The target is a thiamine biosynthesis protein from red algae (Rhodophyta), or possibly one domain of it. The binder is a nanobody of 126 residues.

Target sequence: MQVLRTIDTNITIEVNGEPFLCTIRFYKWALNDLIEYLNFDKNLILIEYNNKVIDTLSLKNILLQDQDKIEIITLVGGGI

Starting binder sequence: QVQLVESGGGPVEAGGSLRLSCAASGRTFSILAMAWFRQAPGKEREFLSVLIMENSRVSIADSVKGRFTMSRDPAKITVYLQMNGLKPEDTAVYYCAALTTIGIIRLTDENEYDDWGQGTQVTVSS

Computed backbone of the complex, before any changes:
């Protein structure tokens, strides 16, 4: 359990244009928690957080806020 | 358990408007969100809109944005779907659904919703 926590605050976020409801109990969700919950491989994705490309090392430090917009782009192995 | 009853469907001419209602009863204190879906004959159920009960925030599917709006009655657990500019393609059974499960919930996914109404038929003639 992480140090930064809030009690039961529901937030709505957008992931790849789709609305998600995040019901929070006793903690804030980090972006890392969302990525793991959605079962993405962090080595195989590019993440935009509110229109800013972020690196994988930042995921645990970004706390989700209401109305955040997340775009997750899968880096498929179809390189040329 | 939550019971949901849709009403307000029926025949309507193309270009017309309808307002659907969904009244919730039972364990309504547990409702986190209420959504509208529709199912046209031979097609999969389609997400239309969702309202978050805590703050009344609404998300609407792109396919109907600008024509459909969603709202709630501030005094009771009833949500509305206002449908304007109706087209024959909008002919479907319209369903209300309630979300009572906590977690990270994809609100467009019909399988996330715990309780469903029986639906109300909307038929749009050309």
């Amino acid at each position: 359990m992480q140090v930064l926590r809030t009690i039961d605050t529901n937030i709505t976020i957008e992931v790849n244009g789709e609305p998600f409801l995040c019901t929070i109990r006793f903690y804030k969700w980090a972006l890392n928690d969302l990525i793991e919950y959605l079962n993405f491989d962090k080595n195989l994705i590019l993440i935009e957080y509110n229109n800013k490309v972020i690196d994988t090392l930042s995921l645990k430090n970004i706390l989700l806020q209401d109305q955040d917009k997340i775009e997750i782009i899968t880096l498929v192995g179809g390189g040329i | 358990q939550v019971q949901l009853v849709e009403s307000g469907g029926g025949p309507v001419e193309a270009g017309g408007s309808l307002r659907l209602s969904c009244a919730a009863s039972g364990r309504t204190f547990s409702i986190l969100a209420m959504a509208w879906f529709r199912q046209a004959p031979g097609k999969e159920r389609e997400f239309l809109s969702v309202l978050i009960m805590e703050n009344s925030r609404v998300s609407i599917a792109d396919s109907v944005k600008g024509r459909f709006t969603m709202s709630r009655d501030p005094a009771k657990i009833t949500v509305y779907l206002q449908m304007n500019g109706l087209k024959p393609e909008d002919t479907a059974v319209y369903y209300c659904a309630a979300l009572t499960t906590i977690g990270i919930i994809r609100l467009t996914d019909e399988n996330e919703y715990d309780d469903w109404g029986q639906g109300t038929q909307v038929t749009v003639s050309s």

The target's site includes a strand running from E18 to C22, a helix carrying D33, L34, Y37 and L38, and loop residues such as N10, T23, W29, D66 and Q67. Numbering is sequential along each chain, with no antibody scheme applied.

All structures and binding effects here are computed predictions, not laboratory measurements. Each design mutates the best binder so far, called the reference, and is compared with it.

## Design 1

Problem: Three mutations fall in the binder's CDR3 loop: I to L at position 105, R to Y at 106 and L to Y at 107. I105 and L107 form backbone hydrogen bonds with target L21 and P19, and R106 forms a salt bridge with target E18. What are the mutations likely to do to binding?

Solution: Likely diminish it greatly. No reliable pose emerges. Disturbing this strand-like pairing may be responsible, but the three effects cannot be separated.

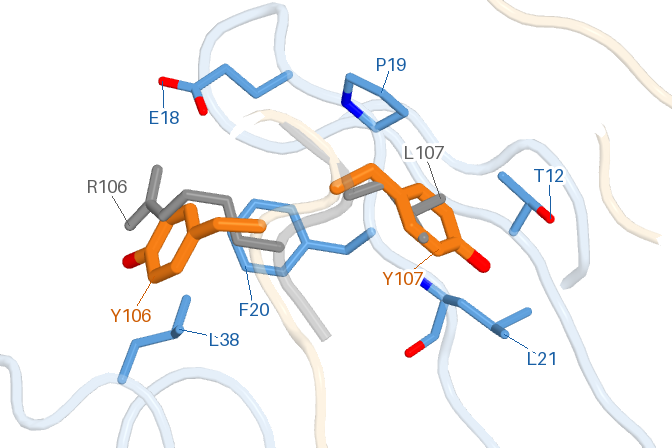
L107Y and R106Y near target E18, P19 and F20, laid onto the earlier design's pose, with old side chains gray, new ones orange and target residues blue. Each close-up shows one of several predicted models, with close polar atoms joined by dashes; some don't hold up in repeat predictions, and the text doesn't count them.

## Design 2

Problem: The binder changes L to T at position 32, R to L at 57 and T to H at 108. L32 grazes the target, R57 forms a salt bridge with target D66, and T108 hydrogen-bonds to target E18. Would this variant be preferred over the reference?

Solution: No, the reference is predicted to bind far better. The variant cannot be placed with confidence. Leucine cannot form a salt bridge, which may be part of the cost.

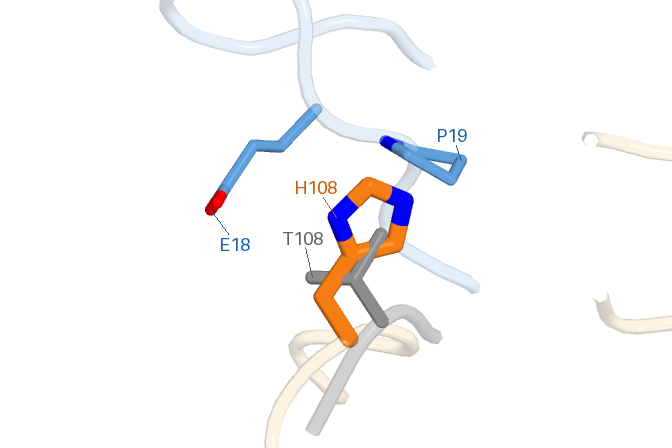
T108H beside target E18 and P19.

## Design 3

Problem: The mutation is I to F at position 105, whose backbone bonds to that of target L21. Is this variant a poorer binder than the reference?

Solution: Yes, it is predicted to be poorer. The backbone bond survives, but binder I104 loses its packing against target F20. The ring may nudge its neighbor out of place.

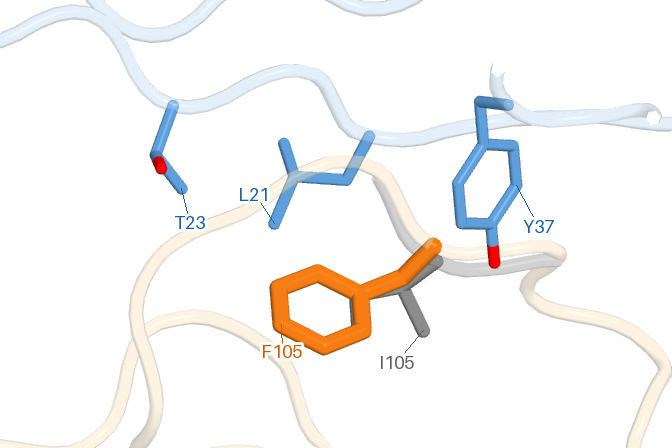
I105F with target L21, T23 and Y37.

## Design 4

Problem: The binder changes R to F at position 57, G to S at 103 and I to L at 104. R57 pairs with target D66, G103 hydrogen-bonds to target T23, and I104 nestles among target F20, C22, W29, L34 and Y37. Is this bad news for binding?

Solution: Yes, very bad news in the prediction, which finds no convincing pose. The mutations alter a charge pair, backbone freedom and hydrophobic shape together, so any could contribute.

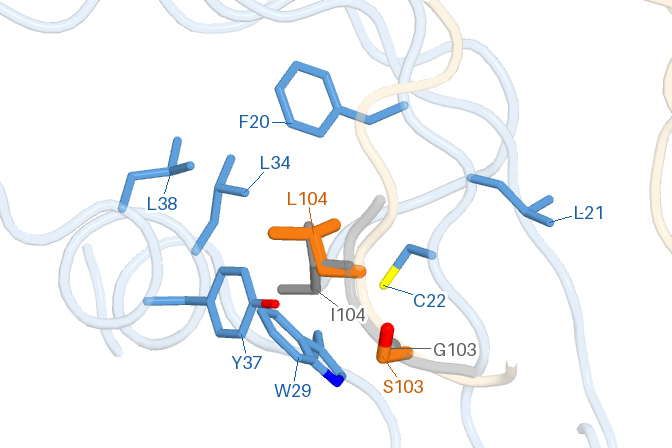
I104L and G103S near target F20, C22, W29, L34 and Y37.

## Design 5

Problem: The mutation is I to Y at position 102, where the isoleucine rests against target R25. Would it hurt how the binder sticks?

Solution: No, it should help, according to the model. Y102 packs against both R25 and T23 of the target. Binder I104 also gains contact with target D33, and binder E112 hydrogen-bonds to target Y37. A longer side chain with a polar tip plausibly suits this polar patch. This design becomes the reference.

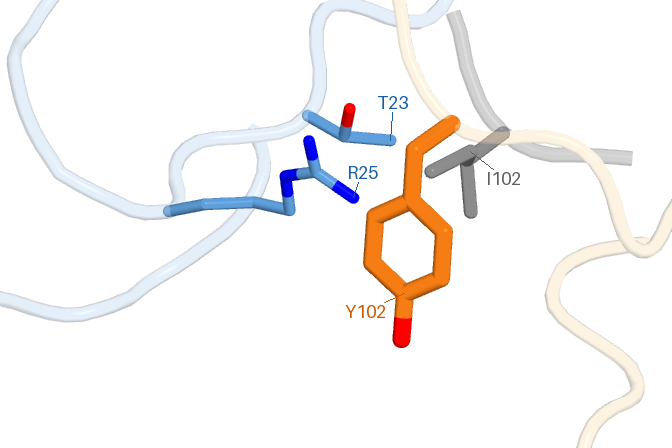
I102Y with target T23 and R25.

## Design 6

Problem: The binder changes L to I at position 32, G to D at 103 and I to R at 105. L32 has only glancing contacts, while G103 and I105 bond through their backbones to target T23 and L21. Do these mutations impair binding?

Solution: Yes, predicted binding is severely impaired, and the pose is uncertain. Two new charges beside the paired backbones may be hard to accommodate, though neither is tested alone.

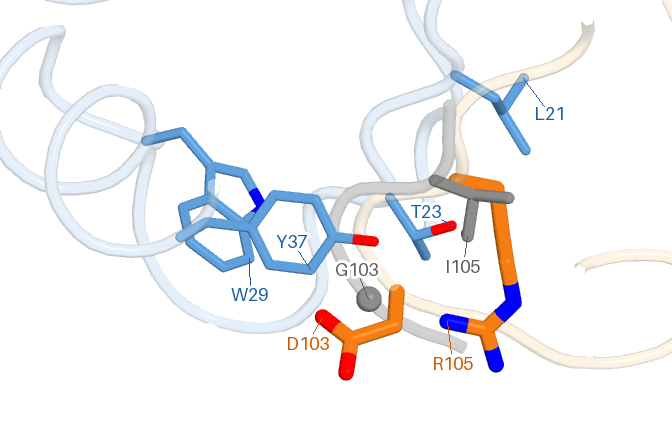
G103D and I105R near target L21, T23, W29 and Y37.

## Design 7

Problem: The binder changes T to V at position 100, T to S at 101 and Y to E at 102. Neither threonine touches the target steadily, while Y102 lies against target T23 and R25. What is this likely to do to binding?

Solution: Likely enhance it. E102 keeps the T23 contact and forms a salt bridge with R25, while V100 and S101 make no lasting contact. The charge pair is an appealing explanation, but the other mutations could help by shaping the loop. All three enter the reference.

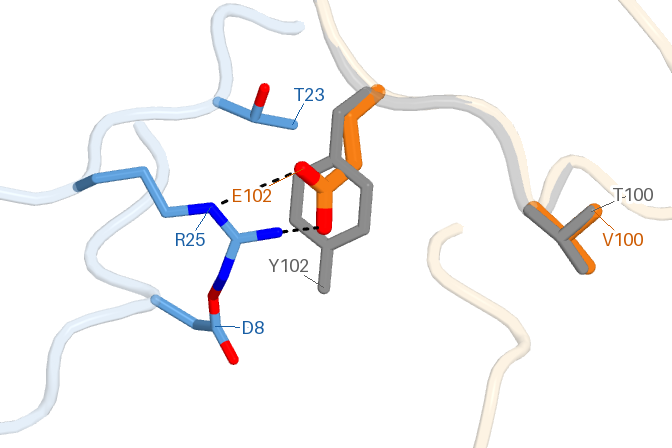
Y102E and T100V with target D8, T23 and R25.

## Design 8

Problem: The mutation is L to K at position 32 in CDR1, where leucine only brushes target N10, L21 and T23. Would this variant be preferred over the reference?

Solution: Yes, it is predicted to bind better. K32 packs against target T23, although binder E102 loses that contact and binder I104 loses its backbone bond to target Y37. Lysine may suit this edge because its long chain can pack while its charge stays in water. K32 is carried forward.

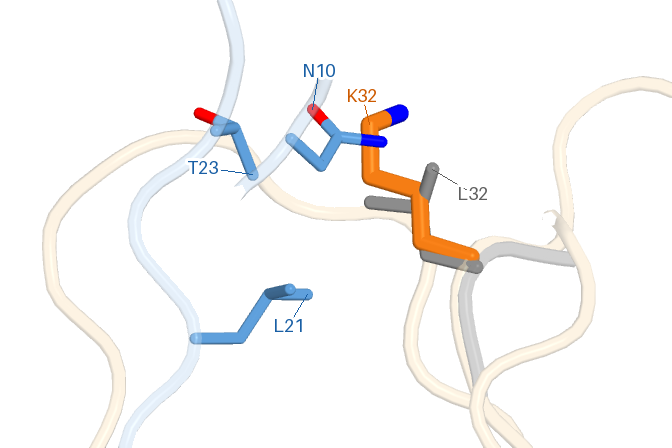
L32K with target N10, L21 and T23.

## Design 9

Problem: The mutation is E to T at position 54 in CDR2, where glutamate hydrogen-bonds to target N10. Is this variant a poorer binder than the reference?

Solution: Yes, a poorer one in the model. T54 hardly reaches N10, and the hydrogen bond is gone. Threonine is probably too short to span the gap.

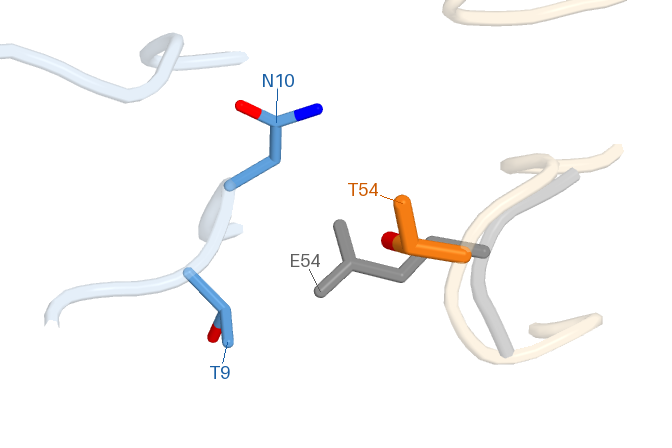
E54T beside target T9 and N10.

## Design 10

Problem: The mutation is R to L at position 106. Besides its salt bridge with target E18, R106 packs against target F20 and now bonds through its backbone to target Y37. Is this bad news for binding?

Solution: Yes, the predicted loss is large. L106 touches E18 and F20, but the salt bridge disappears, as do the bonds to Y37 from binder positions 106 and 112. Packing apparently cannot replace the charge pair.

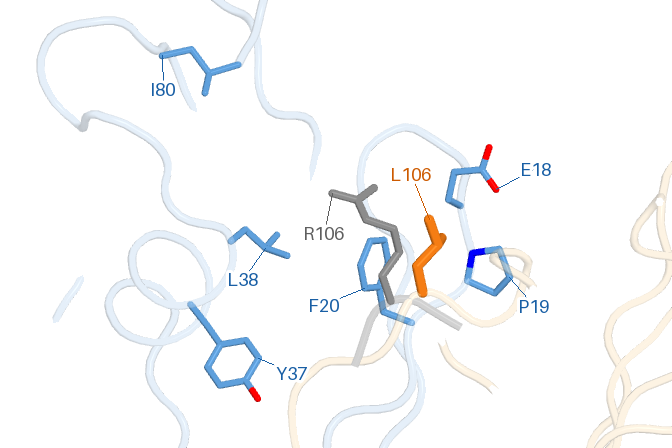
R106L with target E18, F20 and Y37.

## Design 11

Problem: The binder changes S to Y at position 59, G to S at 103 and L to D at 107. S59 touches target P19, G103 bonds to target T23, and L107 covers target P19, F20 and L21. Would this hurt how the binder sticks?

Solution: Yes, it is predicted to hurt badly, leaving no dependable pose. Aspartate is a poor chemical match for that hydrophobic patch, but the other mutations may share the blame.

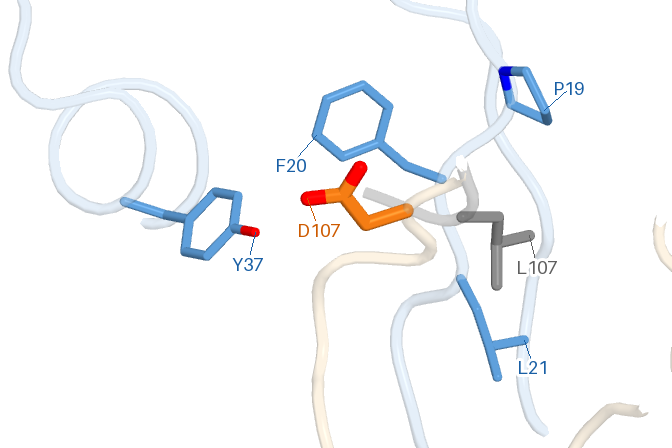
L107D near target P19, F20 and L21, laid onto the earlier design's pose.

## Design 12

Problem: The binder changes L to Y at position 99, G to F at 103 and R to Y at 106. L99 skims target L21, G103 bonds to target T23, and R106 pairs with target E18. Does this impair binding?

Solution: Yes, the model predicts heavy impairment and settles on no clear pose. Three new rings may crowd the loop, and tyrosine lacks the positive charge that complements E18.

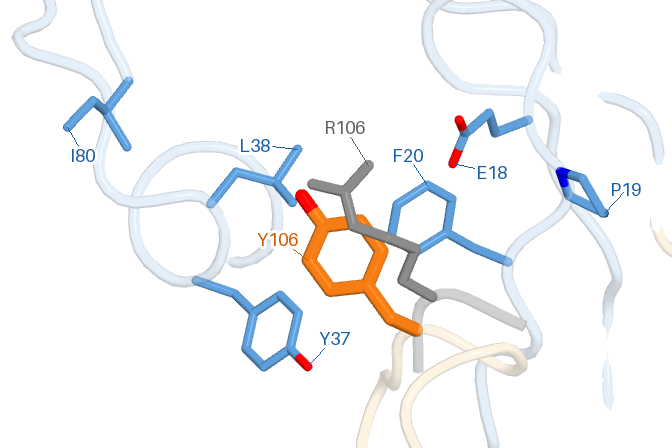
R106Y near target E18, F20 and Y37.

## Design 13

Problem: The mutation is L to F at position 107, where leucine packs across target P19, F20 and L21 and its backbone bonds to P19. What is it likely to do to binding?

Solution: Likely diminish it sharply. F107 keeps these contacts and reaches target T12. However, binder S59 leaves target P19, and binder R106 and T108 lose hydrogen bonds to target Y37 and E18, respectively. The ring seems to gain contact by displacing its neighbors.

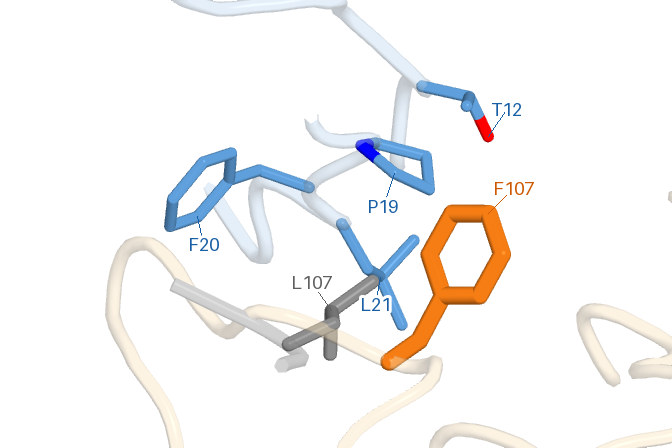
L107F with target T12, P19, F20 and L21.

## Design 14

Problem: The mutation is R to F at position 106, where arginine engages target E18, F20 and Y37. Would this variant be preferred over the reference?

Solution: No, the reference is expected to bind much better. F106 lies against E18 and F20 without the salt bridge or the backbone bond to Y37. Binder I104 regains its own bond to Y37, but this apparently cannot make up for leaving E18 without its partner.

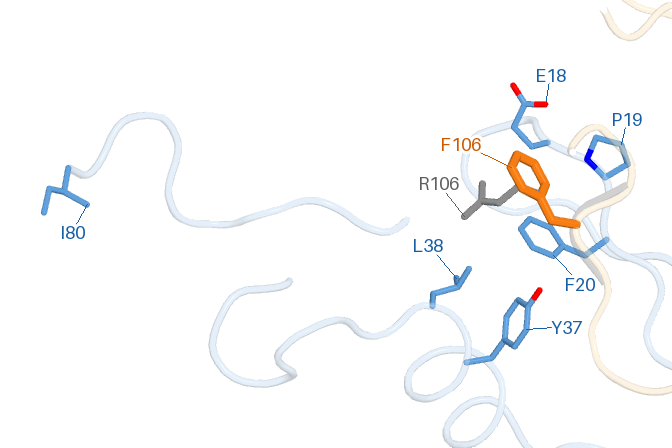
R106F with target E18, F20 and Y37.

## Design 15

Problem: The mutation is S to D at position 59 in CDR2, where serine sits against target P19. Is this variant a poorer binder than the reference?

Solution: No, it is predicted to be about equivalent. D59 still touches P19, and binder I104 recovers its backbone bond to target Y37. Either small polar side chain seems acceptable here. The reference keeps S59.

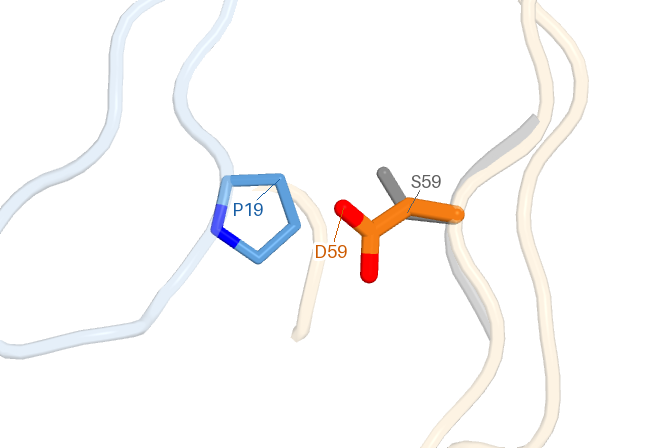
S59D beside target P19.

## Design 16

Problem: The binder changes R to N at position 57, I to T at 104 and E to S at 112. R57 pairs with target D66, I104 packs against target C22, W29, D33, L34 and Y37, and E112 hydrogen-bonds to Y37. Is this bad news for binding?

Solution: Yes, it is predicted to be a major setback. N57 loses the salt bridge, T104 no longer reaches D33 or L34, and S112 has no steady contact. Binder E102 pairs with target R25 but also nears the like-charged target D8. Shortening three contacting side chains probably adds up.

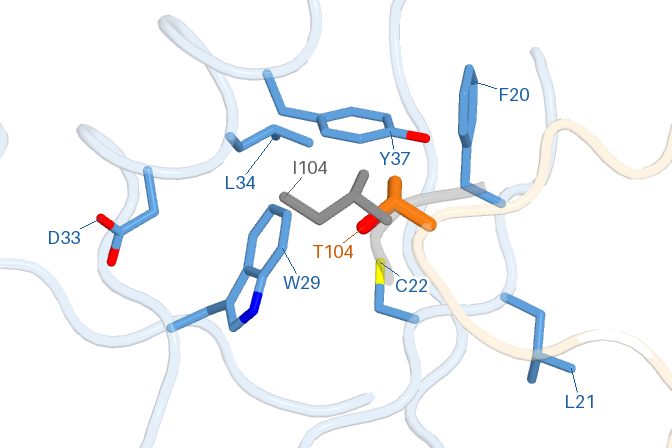
I104T with target C22, W29, D33, L34 and Y37.

## Design 17

Problem: The binder changes K to T at position 32, I to K at 105 and R to S at 106. K32 touches target T23, I105 bonds to the backbone of target L21, and R106 pairs with target E18. Would this hurt how the binder sticks?

Solution: Yes, it is expected to hurt considerably. K105 keeps the backbone bond, but T32 loses T23, S106 retains only target F20, and binder E54 loses its bond to target N10. The neighboring lysine does not take over the salt bridge to E18, whose loss probably contributes.

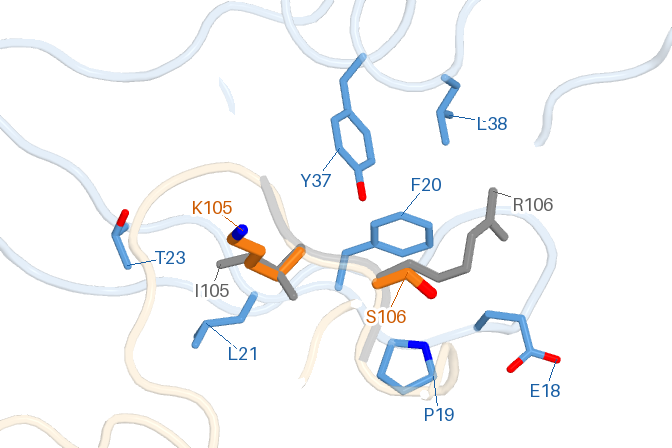
R106S and I105K with target E18, F20 and L21.

## Design 18

Problem: The binder changes E to Y at position 54, R to L at 57 and G to Y at 103. The old residues engage target N10, D66 and T23, respectively. Do these mutations impair binding?

Solution: Yes, computed binding is much weaker. Yet Y54 hydrogen-bonds to target N10, T12 and D66, L57 touches T12, and Y103 keeps its bonds to T23 while reaching target W29 and Y37. The costs may outweigh these gains: the D66 salt bridge goes, binder I52 leaves target L21, and binder E102 approaches target D8.

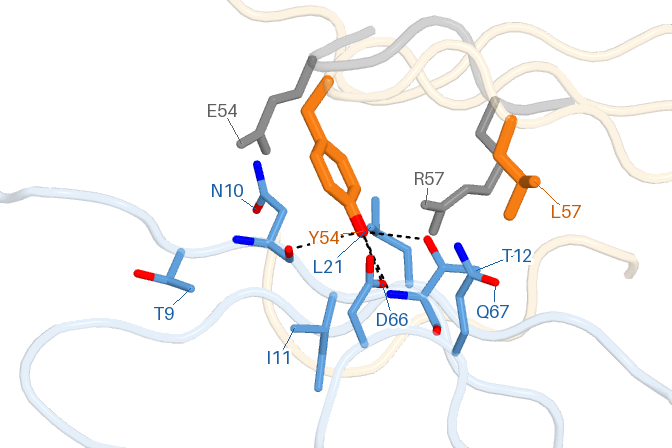
E54Y and R57L with target N10, T12, D66 and Q67.

## Design 19

Problem: The mutation is R to I at position 106, where arginine contacts target E18, F20 and Y37. What is it likely to do to binding?

Solution: Likely diminish it by a wide margin. I106 packs against E18 and F20 but offers no charge, and a salt bridge from binder E102 to target R25 does not rescue it. As with leucine and phenylalanine, losing the pairing with E18 is the probable cause.

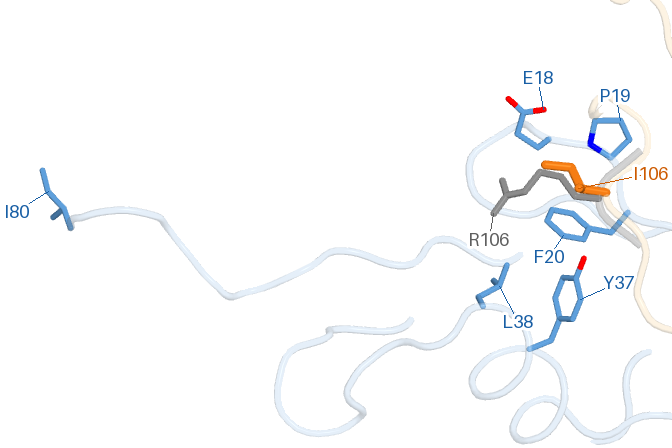
R106I with target E18, F20 and Y37.

## What the predictions favor

The best binder is design 8, which has a confidently modelled interface and is predicted to bind far better than the start. It carries L to K at position 32, T to V at 100, T to S at 101 and I to E at 102.

Final binder sequence: QVQLVESGGGPVEAGGSLRLSCAASGRTFSIKAMAWFRQAPGKEREFLSVLIMENSRVSIADSVKGRFTMSRDPAKITVYLQMNGLKPEDTAVYYCAALVSEGIIRLTDENEYDDWGQGTQVTVSS

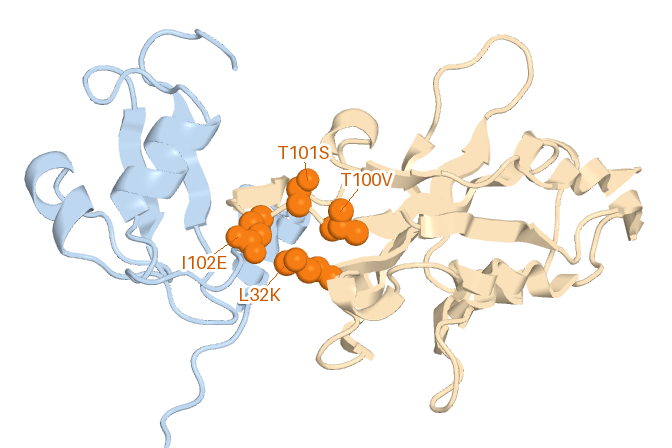
The whole final complex, with the target pale blue, the binder pale orange and side chains that differ from the start as orange spheres.

The predictions favor a CDR3 that lies along the target's strand, with binder G103, I105 and L107 pairing backbones with target T23, L21 and P19. The clearest side-chain need is arginine at binder position 106, facing target E18. Leucine is preferred at 107 and isoleucine at 105, since phenylalanine lowers predicted binding at both.

Binder I104 supplies hydrophobic packing between the target's strand and helix, while binder R57 pairs with target D66 and binder T108 and E112 hydrogen-bond to target E18 and Y37. These and G103 look worth keeping, although they change only in combinations. Binder position 54 favors glutamate, which reaches target N10.

Improvement comes at the edges, with lysine at binder position 32 and tyrosine or glutamate at 102. Glutamate arrives with V100 and S101, and its salt bridge to target R25 is not a steady feature of the final model. Position 59 accepts serine or aspartate. The predictions argue against trading charge pairs for hydrophobic contact, or adding bulk along the paired strand even when it touches more of the target.